# Mutating a helical minibinder against a bacterial cofactor biosynthesis domain

The target, a bacterial dinitrogenase iron-molybdenum cofactor biosynthesis domain-containing protein: MRKEKIAVPTNNPGGLAAERSDHFGHCDTYTVVDIVDGVIARTETANNNGHEEGGCLVPVRKLGELGVEAILVGGIGTRPLQGFAEQGIEVFFAPKALFPDAGSAVDGLLPSKFTVSV

The starting design, a 91-residue minibinder: MSAAKREEVLRRLEELWRMIMAVQSRFSAPEVKEALGVIIRLATAAVENEPLDEEDIREARRLVEALEPIPRRPLRRVYDRLMRIDEFRRS

In silico complex, binder last:
């Protein structure tokens, strides 16, 4: 049984139909998707509207604490990319212009994450 | 370019990006990530309807050709597909 927890930065209200955020860390919500055996089993939203400003590593630590294993981004700078690597969080790039909502981005990733190796 | 041609370019870029995500899923080696990072920058420029940076084109090719055979094959396919899309959109 394969289980993965994937984060997608999204605009309010979050969820699979939510428009993706332009920035990995300055976003309204993280849409957190639990994948079990190639199927979306659960979708949750995590608020990112705490009003404390921090460096680009604040969201990296937050997602690490949530147990996120991968994040889907349209773009990301070098420092947060390194931070995700240190947390064991894999970064996948999917442009918003081609994959505008969280569901479309996750669907683009799912075949490659769960393709049978034989 | 015409709206119809632009729509076709975007369709081809979506197919290319599914290939990119498949490579991202299969390979974690630093040299693969480096090659793919340059390809992603090029593909992003194409999605944004911008010219490809000639230095990046050369660098992506160099990095892909330096890979071990197993990752080299799929990355070469991605790179070649991107170059064909770029040729199509410029013609």
């Amino acid at each position: 049984m394969r289980k993965e927890k994937i984060a997608v930065p999204t605009n309010n209200p979050g969820g699979l139909a939510a428009e993706r955020s332009d920035h990995f860390g300055h976003c309204d919500t993280y849409t957190v998707v639990d994948i079990v055996d190639g199927v979306i089993a659960r979708t949750e939203t995590a608020n990112n509207n705490g009003h404390e400003e921090g460096g680009c590593l604040v969201p990296v630590r937050k997602l690490g604490e949530l147990g996120v294993e991968a994040i889907l981004v349209g773009g990301i700078g070098t420092r947060p990319l390194q931070g995700f690597a240190e947390q064991g969080i894999e970064v996948f790039f999917a442009p918003k212009a081609l994959f505008p909502d969280a569901g479309s981005a996750v669907d683009g990733l799912l075949p490659s994450k769960f393709t049978v190796s034989v | 370019m015409s709206a119809a041609k632009r729509e076709e370019v975007l369709r081809r870029l979506e197919e290319l990006w599914r290939m990119i995500m498949a490579v991202q899923s299969r390979f974690s080696a630093p040299e693969v990530k480096e090659a793919l990072g340059v390809i992603i920058r090029l593909a992003t420029a194409a999605v944004e309807n911008e010219p490809l940076d000639e230095e990046d084109i050369r660098e992506a090719r160099r990095l892909v050709e330096a890979l071990e055979p197993i990752p080299r094959r799929p990355l070469r396919r991605v790179y070649d597909r991107l170059m064909r899309i770029d040729e199509f959109r410029r013609s």

The site is a largely hydrophobic stretch of the target: a strand (Val91 to Ala94), the following loop (Pro95, Leu98, Phe99) and a helix (Gly108, Leu109, Ser112). The binder lays its first helix across all three, with Trp17 and Met21 in the middle, while Ile40 and Val47 reach in from its second helix. All structures and binding effects here are inferred by computation, not observed in experiments.

## 1. Q24N

Binder Gln24, on the first helix, hydrogen-bonds to the backbone of target Val91 and rests against Phe92. Shortening it to asparagine gives a poorer predicted binder. The complex cannot be modelled reliably, but the shorter amide may fall short of the strand.

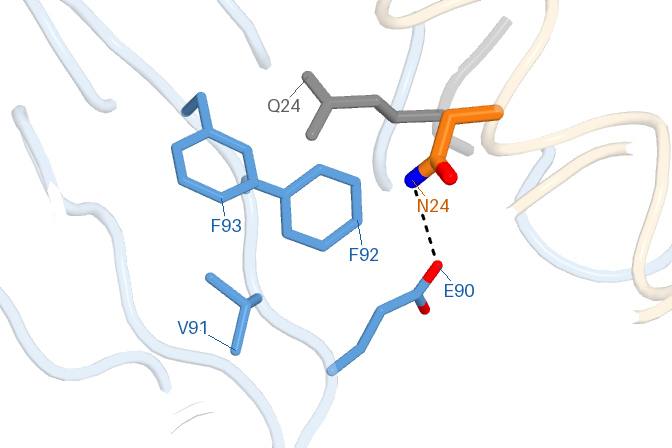
Q24N near target Val91 and Phe92, with the old side chain gray, the new one orange and target residues blue. The close-ups each come from a single predicted structure, whose polar contacts are dashed; the discussion ignores those that don't recur across predictions.

## 2. A22K and Q24V

Binder Ala22 only grazes target Ser112, while Gln24 bonds to the strand. This variant is a much poorer predicted binder, with no dependable placement on the target. Valine cannot make the side-chain hydrogen bond and lysine adds bulk and charge, but their effects cannot be separated.

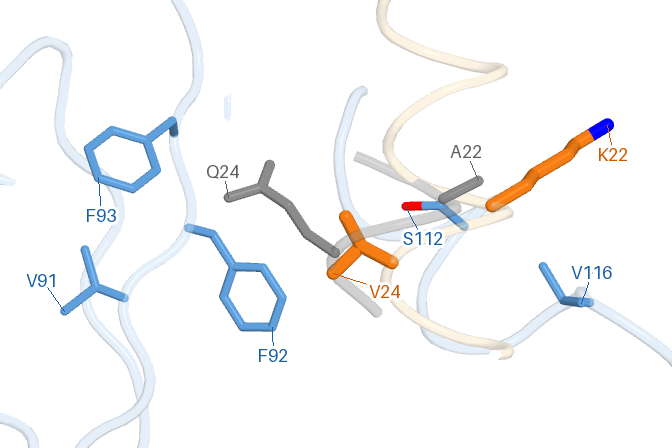
A22K and Q24V with target Val91, Phe92 and Ser112.

## 3. E14R and Q24T

Binder Glu14 lies against target Phe99, and Gln24 still meets Val91 and Phe92. Together, the mutations make a better predicted binder, which becomes the working design.

Arg14 keeps the Phe99 contact and hydrogen-bonds to the backbone of target Leu98. Thr24 touches Phe92 but loses the bond to Val91. Binder Arg18 now bonds to the backbone of target Asp107 and contacts Gly108. Arginine suits exposed backbone carbonyls because it donates hydrogen bonds where glutamate cannot, although neither mutation is tested alone.

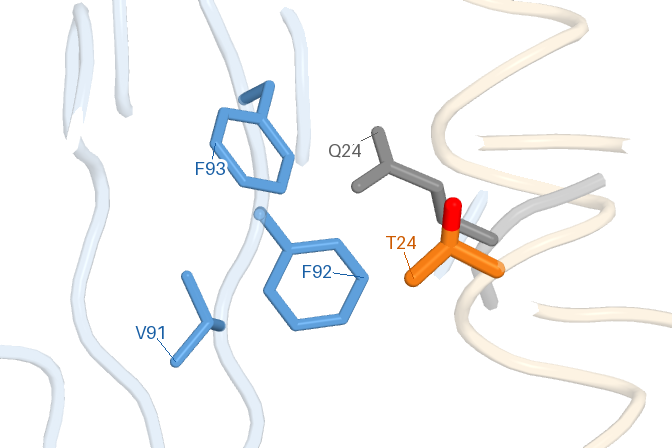
Q24T beside target Val91, Phe92 and Phe93.

## 4. A22S

In the working design, binder Ala22 touches target Ser112. With serine here, predicted binding is essentially unchanged, and alanine stays. Ser22 has no consistent partner on the target, suggesting that the alanine contact contributes little.

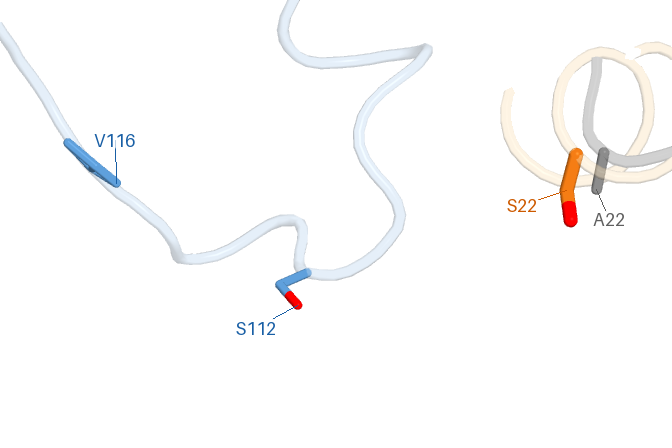
A22S near target Ser112 and Val116.

## 5. T24V, I40T and V47A

Binder Thr24 touches target Phe92, Ile40 touches Phe93, and Val47 sits against Pro95 and Leu98. Changing all three yields a poorer predicted binder.

Val24 and Thr40 drift out of contact, and Ala47 retains only Leu98. Binder Trp17 picks up target Ala94, but Met21 loses Phe99 and Gly108, and Arg18 also loses Gly108. Thinner hydrophobic coverage is a plausible combined cause.

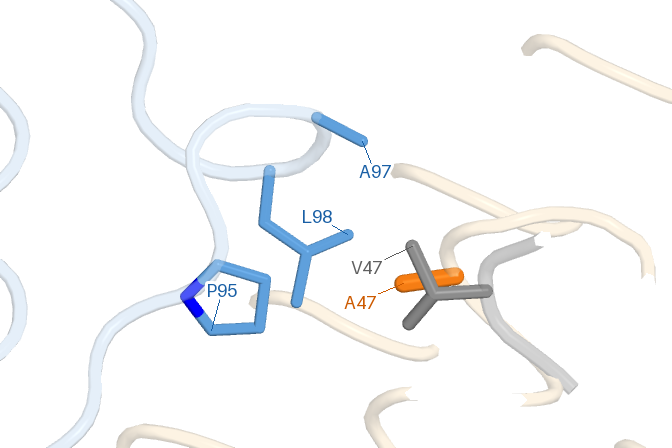
V47A beside target Pro95, Ala97 and Leu98.

## 6. S25L

Binder Ser25 now lies next to target Phe92. Leucine in its place makes the design a poorer predicted binder, even though it keeps Phe92 and also reaches Lys113. The extra contact may not compensate for putting a nonpolar group beside the target's polar Ser112 and Lys113.

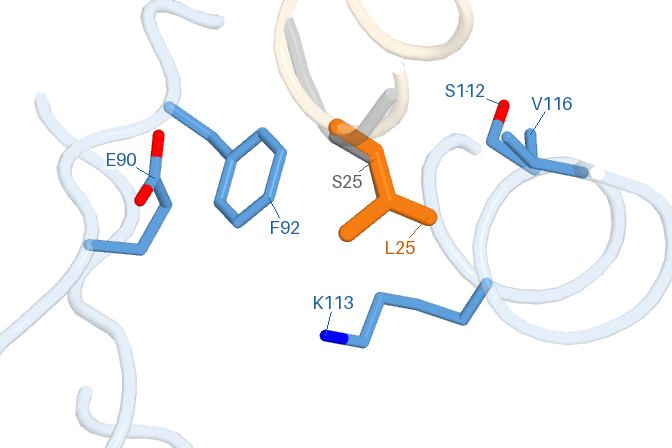
S25L among target Phe92, Ser112 and Lys113.

## 7. L13S, R14V and R18F

Binder Leu13 contacts target Leu98, while Arg14 bonds to that residue's backbone and touches Phe99. Arg18 bonds to the Asp107 backbone and lies against Gly108 and Pro111. The triple variant is a far poorer predicted binder.

Ser13 and Val14 touch Leu98, and Phe18 meets Phe99 and Gly108, but both arginine hydrogen bonds are gone. Binder Trp17 also loses its bond to the target Phe93 backbone, and Val47 loses Pro95. Nonpolar contact seems a poor substitute for these bonds, though shrinking Leu13 may share the blame.

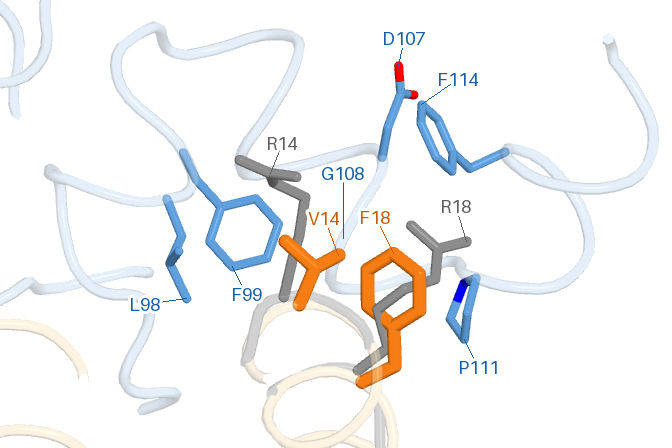
R14V and R18F with target Leu98, Phe99, Asp107 and Gly108.

## 8. W17H, R18N and T24V

Binder Trp17 bonds to the target Phe93 backbone and nestles among Phe93, Pro95, Leu98 and Phe99. Arg18 meets Asp107, Gly108 and Pro111, and Thr24 meets Phe92. A much poorer predicted binder results, and its position on the target is uncertain. Histidine may be too small and polar for this hydrophobic patch, but it is only one of three changes.

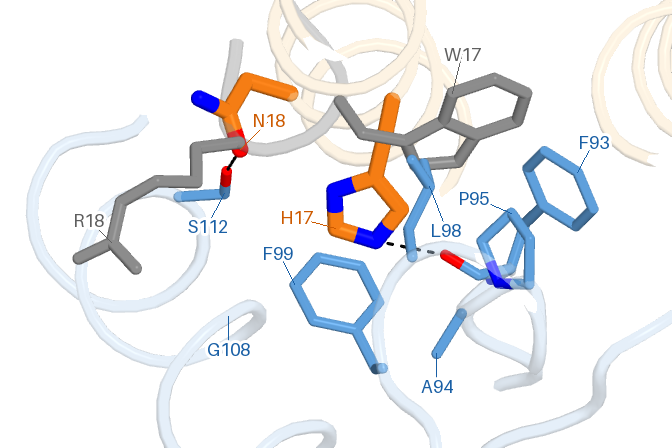
W17H and R18N with target Phe93, Pro95, Leu98, Phe99 and Gly108.

## 9. R18P and V47A

Binder Arg18 holds the target at Asp107, Gly108 and Pro111, and Val47 covers Pro95 and Leu98. This pair of mutations gives a poorer predicted binder.

Pro18 merely brushes Gly108 and Ser112, Ala47 again loses Pro95, and binder Met21 loses target Phe99. Proline removes a hydrogen-bonding side chain and may distort the first helix, while alanine probably leaves the target loop less covered.

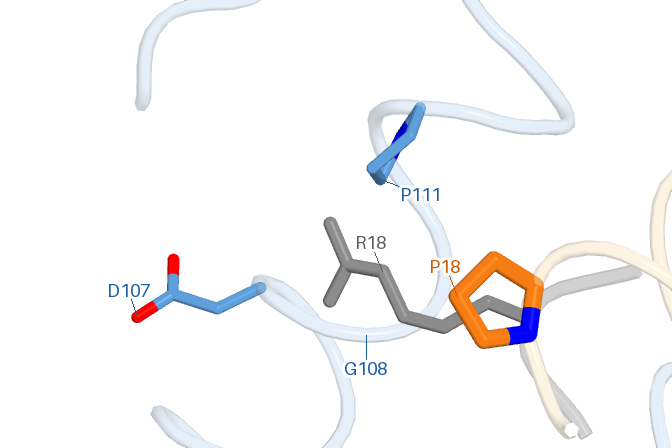
R18P near target Asp107, Gly108 and Pro111.

## 10. W17E, M21W and V78I

Binder Trp17 sits between the target's strand and loop, and Met21 contacts Phe92, Phe99, Gly108 and Leu109. Val78, on the fourth helix, has no regular target contact. The variant is a far poorer predicted binder, and no trustworthy complex emerges. Glutamate would put a charge against a nonpolar surface, and tryptophan may crowd position 21; either could be responsible.

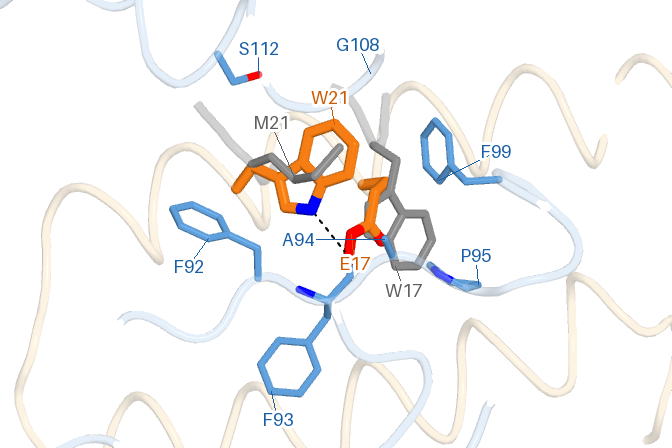
W17E and M21W with target Phe92, Phe93, Pro95, Phe99 and Gly108.

## 11. M21G and I40T

Binder Met21 spans the target from Phe92 to Leu109, and Ile40 leans on Phe93. Replacing both leaves a much poorer predicted binder.

Thr40 still touches Phe93, but Gly21 hardly reaches Phe92 and Ser112. Binder Arg14 loses its bond to target Leu98, and Arg18 shifts its backbone bond from Asp107 to Gly108. Glycine likely leaves a central gap and loosens the helix, though the threonine may contribute.

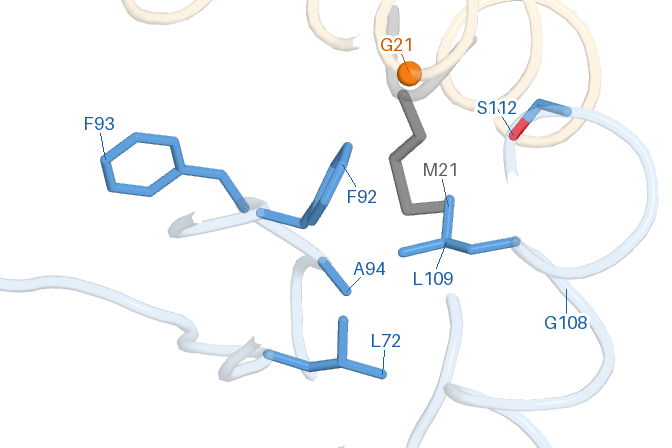
M21G facing target Phe92, Phe93, Gly108 and Leu109.

## 12. L13I

Binder Leu13 rests against target Leu98. Its isomer, isoleucine, produces a far poorer predicted binder. Ile13 only skims Leu98, and binder Arg18 loses its hold on target Asp107 and Gly108. Branching close to the backbone may shorten the side chain's reach and shift the helix.

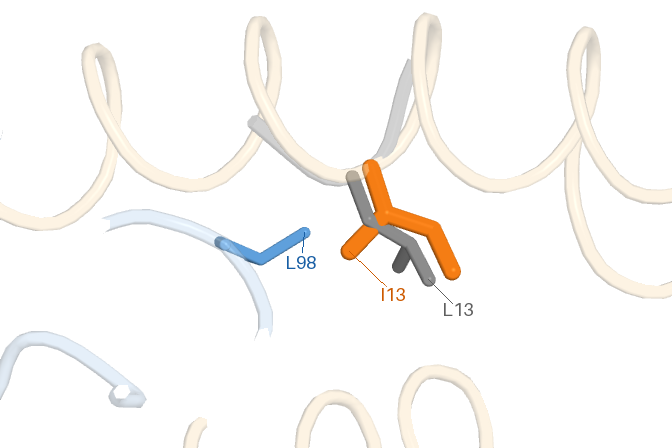
L13I next to target Leu98.

## 13. V47I

Binder Val47 fits against target Pro95 and Leu98. With one more carbon here, the design is a poorer predicted binder. Ile47 keeps both contacts, but binder Leu13 loses Leu98, Met21 loses Phe99, and Arg18 loses its Asp107 bond. The added bulk may nudge the first helix away from the target.

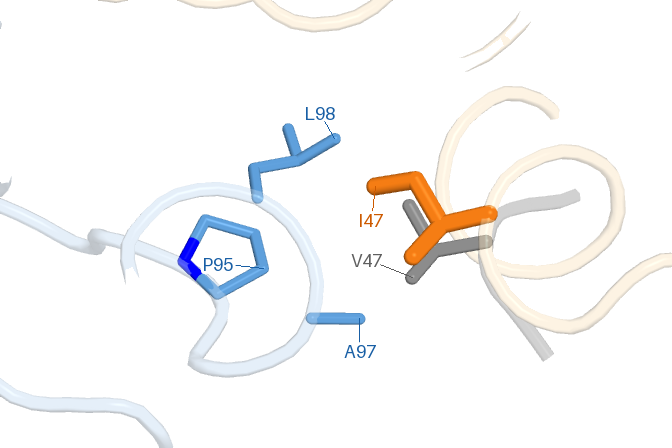
V47I beside target Pro95, Ala97 and Leu98.

## 14. L13P

This variant again replaces binder Leu13, the neighbor of target Leu98. It is a poorer predicted binder than the working design. Pro13 still touches Leu98, but binder Trp17 loses its bond to Phe93, and Arg18 lets go of Asp107 and Gly108. Helix distortion could account for this, though the contacts do not explain why proline costs less than isoleucine.

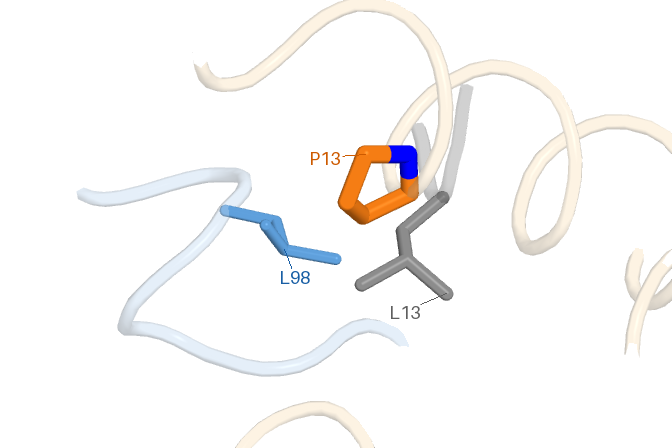
L13P next to target Leu98.

## 15. W17F, M21Y and S25N

Binder Trp17 supplies the hydrogen bond to the target Phe93 backbone and covers the loop. Met21 touches Phe92, Phe99, Gly108 and Leu109, and Ser25 touches Phe92. The combination is a better predicted binder and becomes the working design.

Phe17 keeps tryptophan's nonpolar contacts, while Tyr21 takes over the Phe93 backbone bond and lies against Phe92, Phe93, Gly108 and Leu109. Asn25 stays beside Phe92 and hydrogen-bonds to Ser112 and Lys113. Target Glu90 gains a contact with binder Thr24 and a salt bridge with binder Lys33, although Arg18 loses its Asp107 bond.

The smaller ring at 17 may make room for tyrosine, and asparagine offers the polar groups that leucine lacks at 25. The gain belongs to the three mutations jointly.

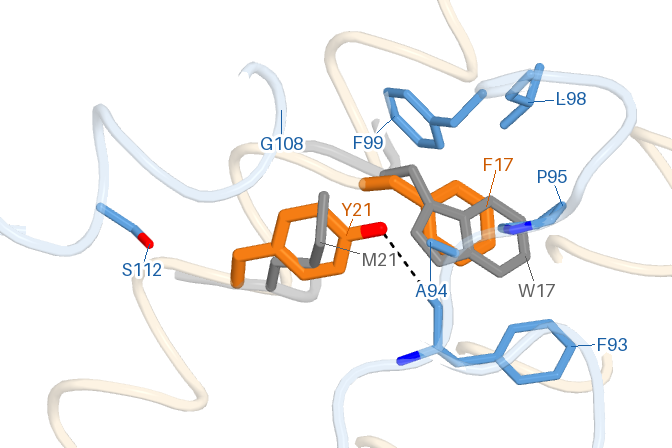
W17F and M21Y with target Phe93, Pro95, Leu98, Phe99 and Gly108.

## 16. T24Q

Binder Thr24 now touches target Glu90 and Phe92. Restoring the original glutamine gives a better predicted binder, and the mutation is kept.

Gln24 hydrogen-bonds to Glu90 and the Val91 backbone while staying against Phe92. Binder Lys33 loses its salt bridge with Glu90. Glutamine apparently has the length to bond with the strand where threonine does not, which hints that Arg14 drove the gain in variant 3.

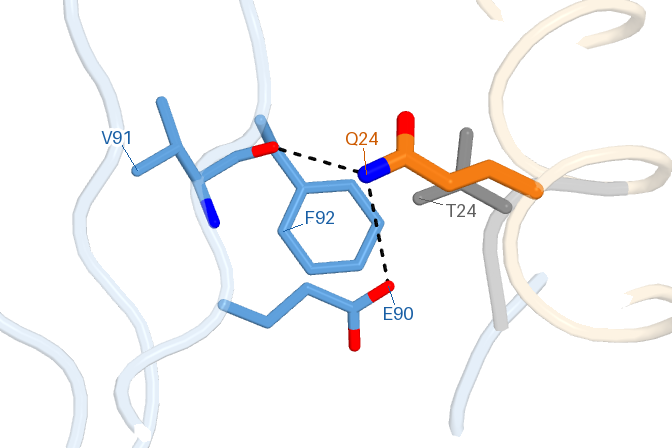
T24Q beside target Glu90, Val91 and Phe92.

## The final design

Variant 16 is the best overall: MSAAKREEVLRRLRELFRMIYAVQNRFSAPEVKEALGVIIRLATAAVENEPLDEEDIREARRLVEALEPIPRRPLRRVYDRLMRIDEFRRS

It carries E14R, W17F, M21Y and S25N relative to the start. It is a far better predicted binder than the starting design, and its interface is modelled with confidence.

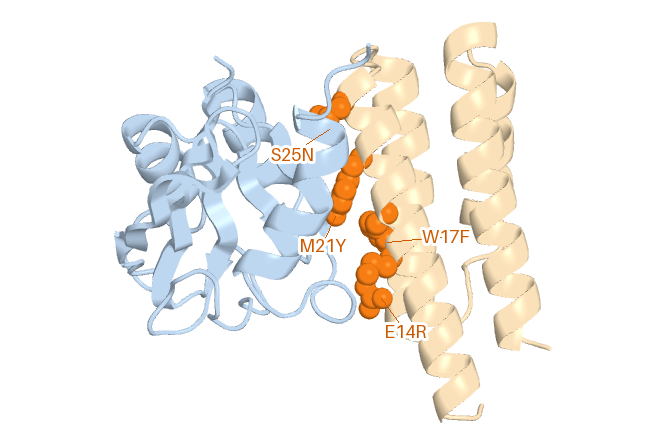
The final complex, with the target pale blue, the binder pale orange and side chains that differ from the start as orange spheres.

## What this target wants

The predictions favor an aromatic center on the binder's first helix. Phe17 covers target Phe93, Pro95, Leu98 and Phe99, while Tyr21 bridges the target's strand and helix and bonds to the Phe93 backbone. Around them, binder Leu10 and Leu13 meet Leu98, Ile40 meets Phe93, and Val47 meets Pro95 and Leu98. Shape matters here, since even isoleucine at 13 or 47 weakens predicted binding.

At the edges, the models prefer polar binder side chains with enough reach: Arg14 for the Leu98 backbone, Gln24 for Glu90 and Val91, and Asn25 for Ser112 and Lys113. Arg18 stays beside Gly108, and position 22 accepts alanine or serine.

The predictions disfavor asparagine at 24, leucine at 25 and proline within the first helix. On the less direct evidence of combined mutations, they also argue against histidine or glutamate at 17, glycine at 21, nonpolar replacements for the two arginines, and smaller side chains at 40 and 47.